Client: What chemical problem does this site on the YHS domain-containing protein from Bosea pose for a binder?

Consultant: It mixes small nonpolar side chains and tyrosines with acids, arginines and exposed backbone. A binder has to cover the greasy parts while giving any polar group it buries a substitute for water. All structures and outcomes we discuss are computed predictions, with no measurement behind them.

Client: The target sequence is: MQPSSISGVALHGYDPVAYQVERRAVAGNPAYEIVHNGAVWRFVSAANREAFRDAPDVYEPAFAGFDASAVAQGRAVDIDPSQFAIVGSRLFLFRTQENRRRFVENTALMTMADTLWSDVSRSIAR

The starting design, a helical minibinder of 72 residues, is: NKSFDRLKRLLKSIFKLVGNDFLEEIIPNKKDRKKLRKLVKKLEKIAKTEEQMEEALSQIRKIFKELIEKNQ

Computed backbone of the complex, before any changes:
């Protein structure tokens, strides 16, 4: 389940495809939207919207868009959409530059976040 | 390998995006779209290993950035 973050708009309205294709945090346009897993996703273009429609799992952020360093600590923390990293082919988001730096520099945090995510996500859904 | 499968699916999605009729919304110049599509077609044919697919993704990202900045 993708959390709505705030107000039912995923990623604060930032385009999940643009992160992967441009390696940039780019705000989507309300003219290009999809409802996916109970949240509204916005895109800069119809092309990006259709890419997401066809393969949402490769563009969705890890950990439902919560701070990946915080998930490694068992917490669900909202993010700054400008603070991101792509590791492998996965998109990770962070509240702070320091949390981004910690995650990128300590590969054990990804393993820990992957281990704890089921518990963290269960606590959110209640 | 789950990481490699995800990379393959991401690249396939990007290849499809580049071939999409809506690409002109991102890259309005026809010659630029043709350049990008030609590169992607070549990379799709040669990128077989995880390392090659990572390199293909890197090259595609670079040219997307270049063409988007050119049109701003």

What happens with phenylalanine in place of the binder's Ser13?

Consultant: That serine, in helix 1, lies against the target's Tyr59 and hydrogen-bonds to it. The variant ranks far worse than the starting design, which remains the parent sequence. No reliable arrangement of the complex emerges, so I can only infer that the ring is too bulky for this spot.

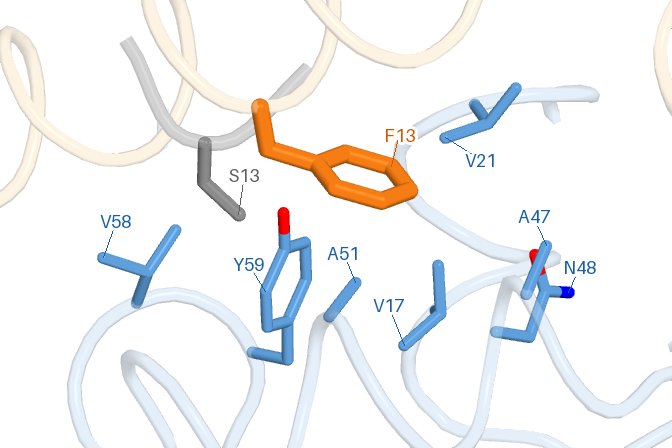
Phenylalanine (orange) in place of Ser13 (gray), with target residues including Ala51, Val58 and Tyr59 in blue. These views use one predicted model apiece and draw its polar contacts as dashes; the text follows the consensus of the predictions, so the two can differ.

Client: And glutamate in place of Arg6?

Consultant: From helix 1, the arginine hydrogen-bonds to the target's backbone at Asp57, Val58 and Ser89, bonds to the Ser89 side chain, and rests against Val58, Ser89 and Arg90. Glutamate ranks far worse. It only grazes Ser89, though the binder's Leu7 settles against the target's Gly88 and Ser89. The likely trouble is that a carboxylate cannot donate hydrogen bonds to backbone carbonyls.

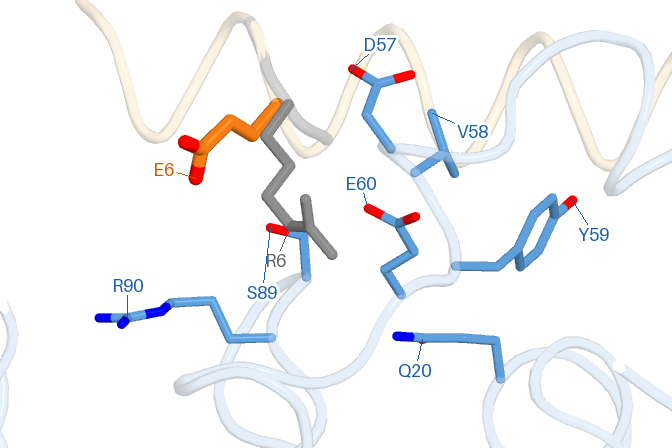
Glutamate in place of Arg6, near the target's Asp57, Val58, Ser89 and Arg90.

Client: What about phenylalanine in place of Leu10?

Consultant: This helix 1 leucine nestles among the target's Gln20, Val58, Tyr59 and Ser89. With the change, the design ranks far worse. The ring reaches the same residues, but the binder's Arg6, Arg9 and Ile14 lose packing against Ser89, Val58 and Val21 respectively. The extra bulk may prop the helix away from the target.

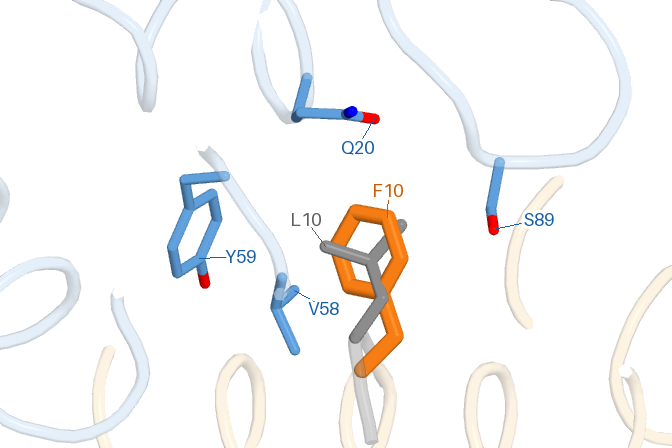
Phenylalanine in place of Leu10, among the target's Gln20, Val58, Tyr59 and Ser89.

Client: How does methionine in place of Phe64 fare?

Consultant: Phe64, in helix 4, covers the target's Val21. The variant ranks about the same and is not carried forward. Methionine covers Val21 too, suggesting that nonpolar contact is enough here, with or without a ring.

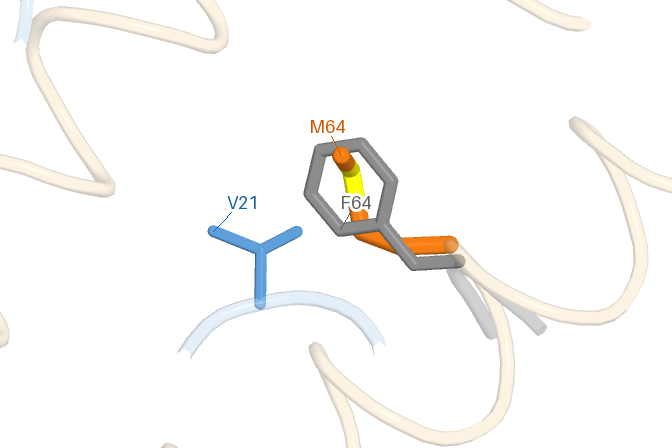
Methionine in place of Phe64, beside the target's Val21.

Client: And arginine in place of Glu25?

Consultant: The glutamate, in helix 2, hydrogen-bonds to the backbone of the target's Ala46. Arginine ranks far worse. It merely brushes the target's Val44, and the binder's Phe22 comes away from Ala46 and Glu50. Ala46 lies at the start of a target helix, where free backbone amides generally welcome negative charge, so a positive side chain is probably a poor match.

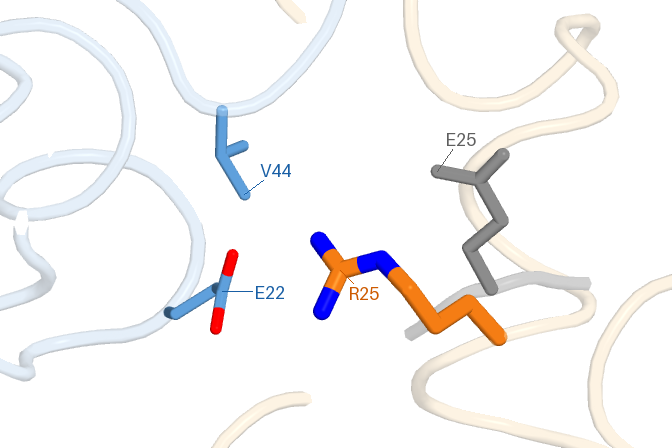
Arginine in place of Glu25, with the target's Glu22 and Val44, and the earlier binder superimposed on the new pose.

Client: What does methionine in place of Ile26 do?

Consultant: Ile26, also in helix 2, touches the target's Ser45 and Ala47. This one ranks worse. Methionine keeps Ser45 but loses Ala47, perhaps because a flexible, unbranched chain fits this surface less snugly.

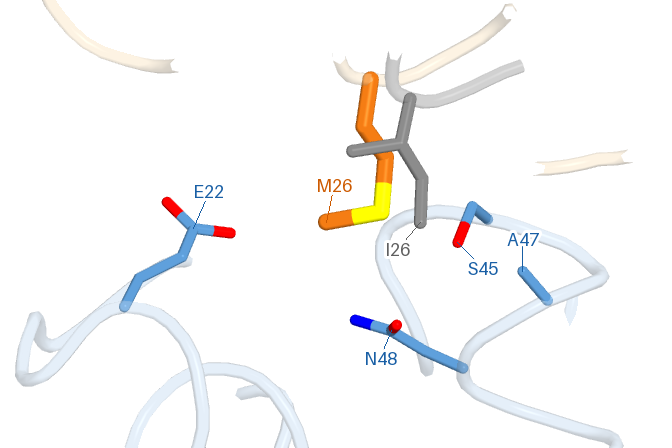
Methionine in place of Ile26, near the target's Ser45 and Ala47.

Client: Suppose we have threonine in place of Ser13.

Consultant: Serine's partner is again the target's Tyr59. Threonine ranks far worse, and its complex is too uncertain to read contacts from. Since it keeps a hydroxyl and adds only a methyl group, I suspect very tight spacing, although its lower preference for helices could contribute.

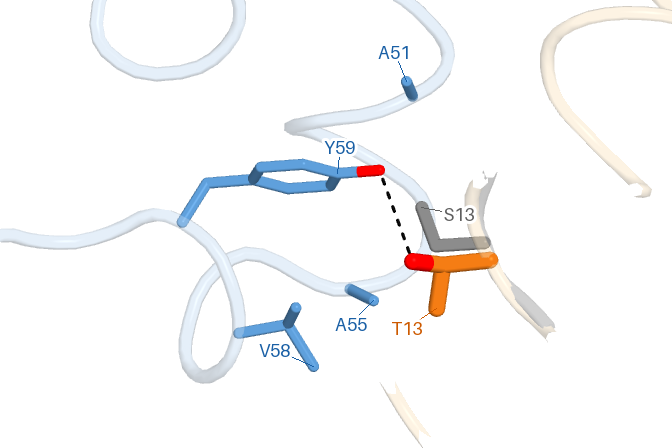
Threonine in place of Ser13, with the target's Ala51, Ala55, Val58 and Tyr59.

Client: And lysine in place of Arg9?

Consultant: Arg9, in helix 1, forms a salt bridge with the target's Asp57 and leans on Val58. Lysine ranks roughly level, so arginine stays. The salt bridge and the Val58 contact both survive, with some reshuffling around helix 2. Either long, positive side chain seems to serve.

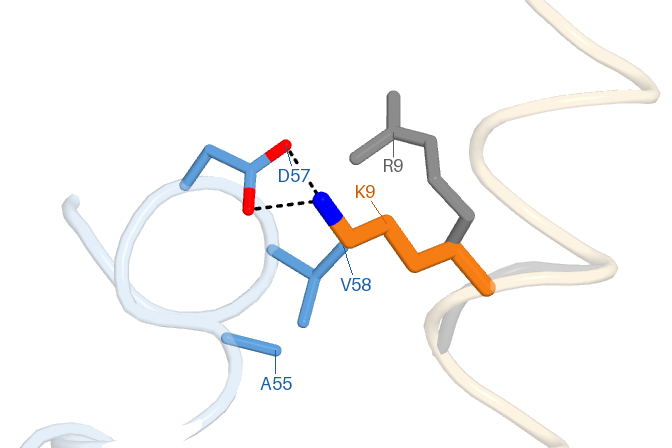
Lysine in place of Arg9, beside the target's Asp57 and Val58.

Client: What about aspartate in place of Glu25?

Consultant: The glutamate reaches the target's backbone at Ala46. The variant ranks about the same, leaving the parent sequence as it is. Aspartate scarcely reaches Ala46, so negative charge near that helix end may matter more than the particular hydrogen bond.

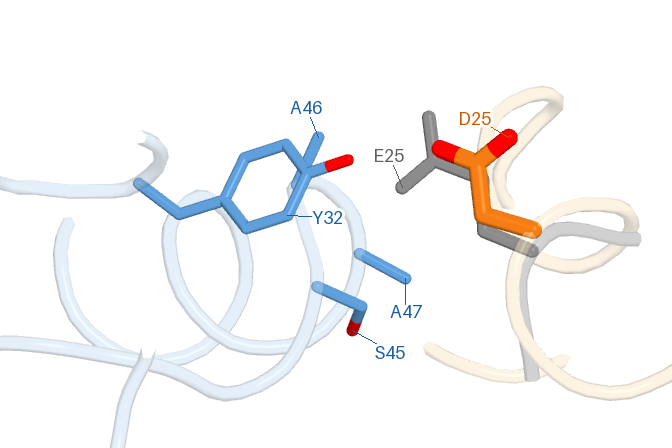
Aspartate in place of Glu25, near the target's Tyr32, Ser45, Ala46 and Ala47.

Client: How about tryptophan in place of Arg61?

Consultant: This helix 4 arginine hydrogen-bonds to the backbone and side chain of the target's Gln20, and lies against Val21 and the like-charged Arg23. Tryptophan ranks far worse. It bonds instead to the backbone of the target's Glu22 and contacts Glu22 and Arg23, while packing shifts elsewhere. Losing the Gln20 bonds apparently outweighs any relief from charge repulsion.

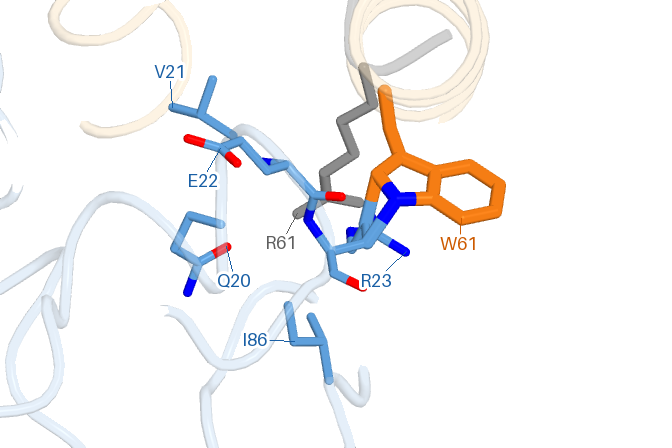
Tryptophan in place of Arg61, with the target's Gln20, Val21, Glu22 and Arg23.

Client: And methionine in place of Glu25?

Consultant: Against the parent sequence, with its bond to the target's Ala46 backbone, this variant ranks worse. Methionine just skims the target's Tyr32, and the binder loses packing on Ala47, Glu50 and Ala51. A neutral residue falling between the acids and arginine supports the idea that charge matters here.

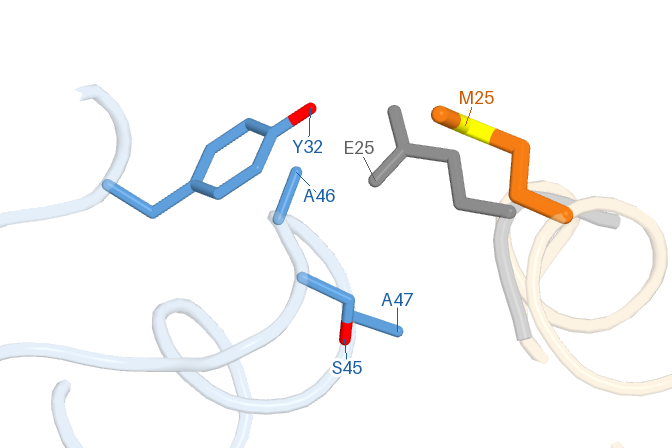
Methionine in place of Glu25, near the target's Tyr32 and Ala46.

Client: What happens with phenylalanine in place of Arg61?

Consultant: The arginine bonds to the target's Gln20, alongside Val21 and Arg23. Phenylalanine ranks far worse. It touches those same residues without hydrogen bonding, and the binder's Arg6 loses its hold on the target's Ser89 side chain. As with tryptophan, aromatic packing seems no substitute for the bonds to Gln20.

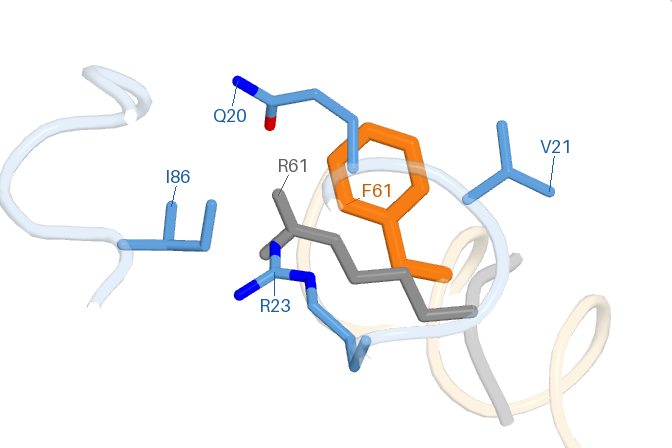
Phenylalanine in place of Arg61, with the target's Gln20, Val21 and Arg23.

Client: And glutamine in place of Ser13?

Consultant: Compared with serine, hydrogen-bonded to the target's Tyr59, glutamine ranks far worse. The binder cannot be placed with any certainty, so contacts offer no explanation. Aromatic, branched and flexible polar replacements share one feature, being larger than serine, which points to a lack of room.

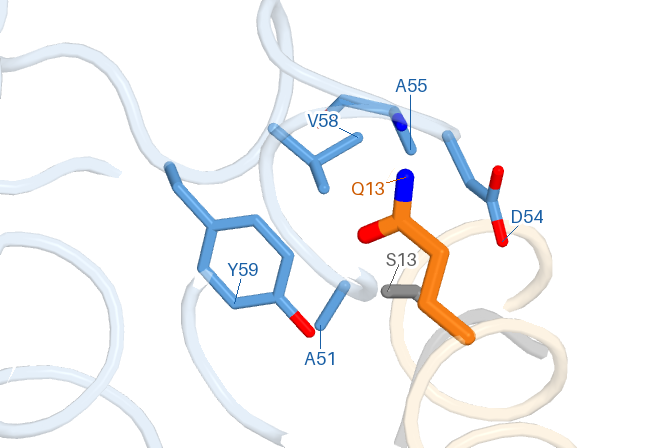
Glutamine in place of Ser13, overlaid on the earlier design's pose near the target's Ala51, Ala55 and Tyr59.

Client: What about alanine in place of Phe22?

Consultant: The binder's Phe22, in helix 2, spreads over the target's Ala46, Ala47 and Glu50. Alanine ranks better, and this variant becomes the parent sequence. It keeps Ala46 and Ala47 while giving up Glu50. The binder's Leu7, Leu17 and Asn20 gain contact with the target's Ser89, Asn48 and Ala47 respectively, although Ile26 leaves Ala47. A smaller side chain plausibly lets the surrounding binder settle closer.

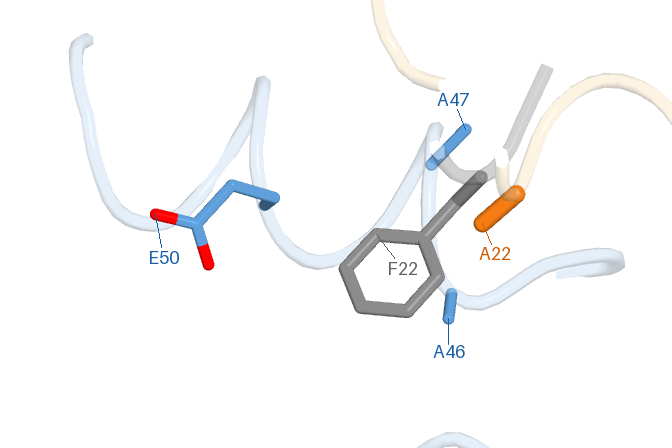
Alanine in place of Phe22, facing the target's Ala46, Ala47 and Glu50.

Client: With Ala22 present, how does phenylalanine in place of Leu10 fare?

Consultant: Here the leucine touches the target's Gln20, Val58 and Tyr59. The variant ranks worse than the new parent sequence. The ring adds Ser89, but the binder's Arg6 loses its bond to the Asp57 backbone, Leu7 leaves Ser89, and Arg9 leaves Val58. Again, bulk appears to come at the neighbours' expense.

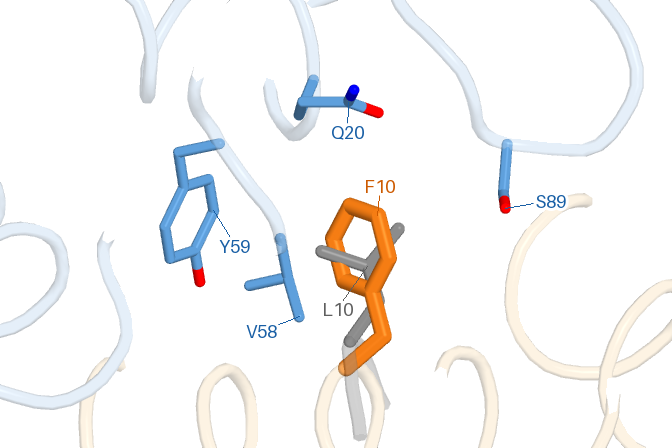
Phenylalanine in place of Leu10, surrounded by the target's Gln20, Val58, Tyr59 and Ser89.

Client: And isoleucine in place of Leu23?

Consultant: The binder's Leu23, in helix 2, rests on the target's Ala47. The two sequences rank much alike, and leucine is retained. Isoleucine makes only glancing contact with Ala47, which suggests that close packing from this position contributes little.

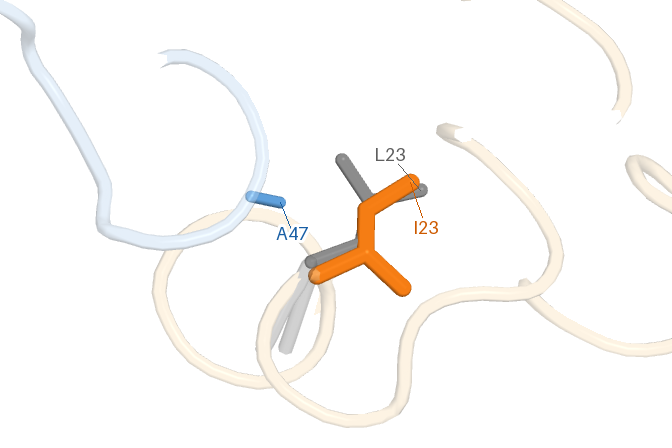
Isoleucine in place of Leu23, beside the target's Ala47.

Client: What does valine in place of Lys65 do?

Consultant: The lysine, in helix 4, hardly meets the target's Glu22. Valine ranks better and joins Ala22 in the parent sequence. It sits against the target's Glu22 and Arg24, and the binder's Glu69 gains a salt bridge to Arg24, though Leu10 loses contact with Val58. Removing a positive charge may let Arg24 approach, while valine offers a compact surface for its aliphatic stem.

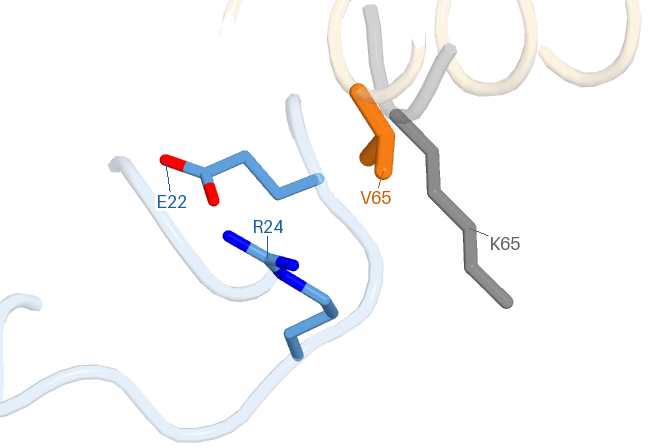
Valine in place of Lys65, with the target's Glu22 and Arg24.

Client: On that parent sequence, what about arginine in place of Glu25?

Consultant: The glutamate now lies against the target's Tyr32 as well as bonding to the Ala46 backbone. Arginine ranks far worse. It only skirts the target's Glu22 and Val44, and despite some new packing elsewhere, the binder's Arg6 loses hydrogen bonds to Asp57 and Ser89 and contact with Arg90. Reversing this charge seems to shift the whole binder.

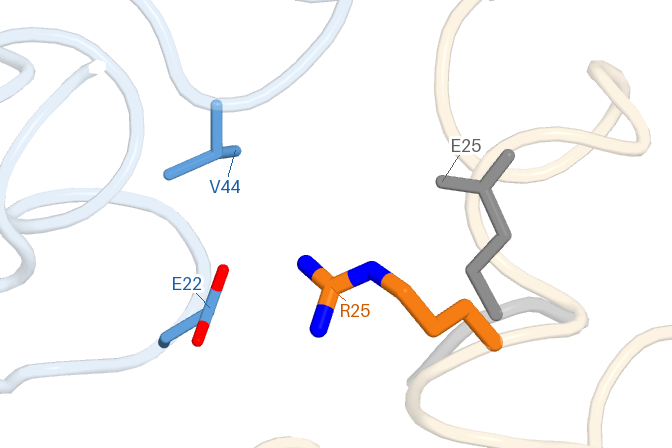
Arginine in place of Glu25, near the target's Glu22 and Val44, with the earlier binder aligned to the new pose.

Client: Which design comes out best overall?

Consultant: The one with alanine in place of Phe22 and valine in place of Lys65. It ranks far better than the start in predicted binding, and its interface is modelled with confidence. Its sequence is: NKSFDRLKRLLKSIFKLVGNDALEEIIPNKKDRKKLRKLVKKLEKIAKTEEQMEEALSQIRKIFVELIEKNQ

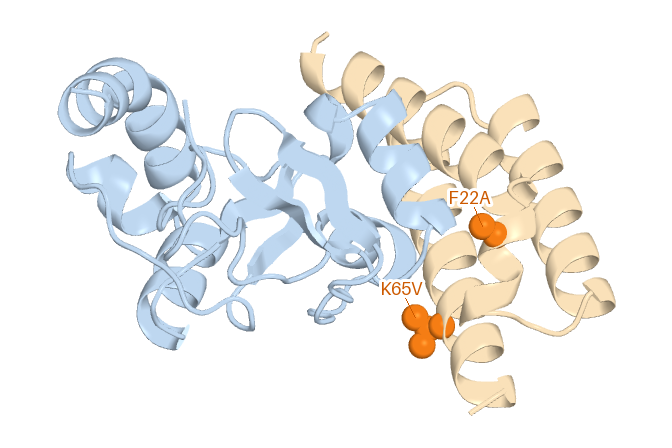
The whole final complex, with the target pale blue, the binder pale orange and the changed side chains, Ala22 and Val65, as orange spheres.

Client: So what does this target want from a binder?

Consultant: On helix 1, the predictions favor Arg6 donating hydrogen bonds around the target's Asp57, Val58 and Ser89, and arginine or lysine at position 9 pairing with Asp57. Against the target's Tyr59, they prefer leucine at position 10 and little serine at 13. On helix 2, they favor alanine at 22 over the target's Ala46 and Ala47, with either acid at 25 near the start of that target helix. Isoleucine is preferred to methionine at 26, while 23 accepts leucine or isoleucine.

On helix 4, they favor Arg61 bonding to the target's Gln20, phenylalanine or methionine at 64 over Val21, and valine at 65, with the binder's Glu69 pairing with the target's Arg24. They argue against enlarging position 13, putting aromatic rings at 10, 22 or 61, making 6 acidic, or removing the negative charge at 25. The modelled interface does best with its polar anchors intact and compact side chains between them.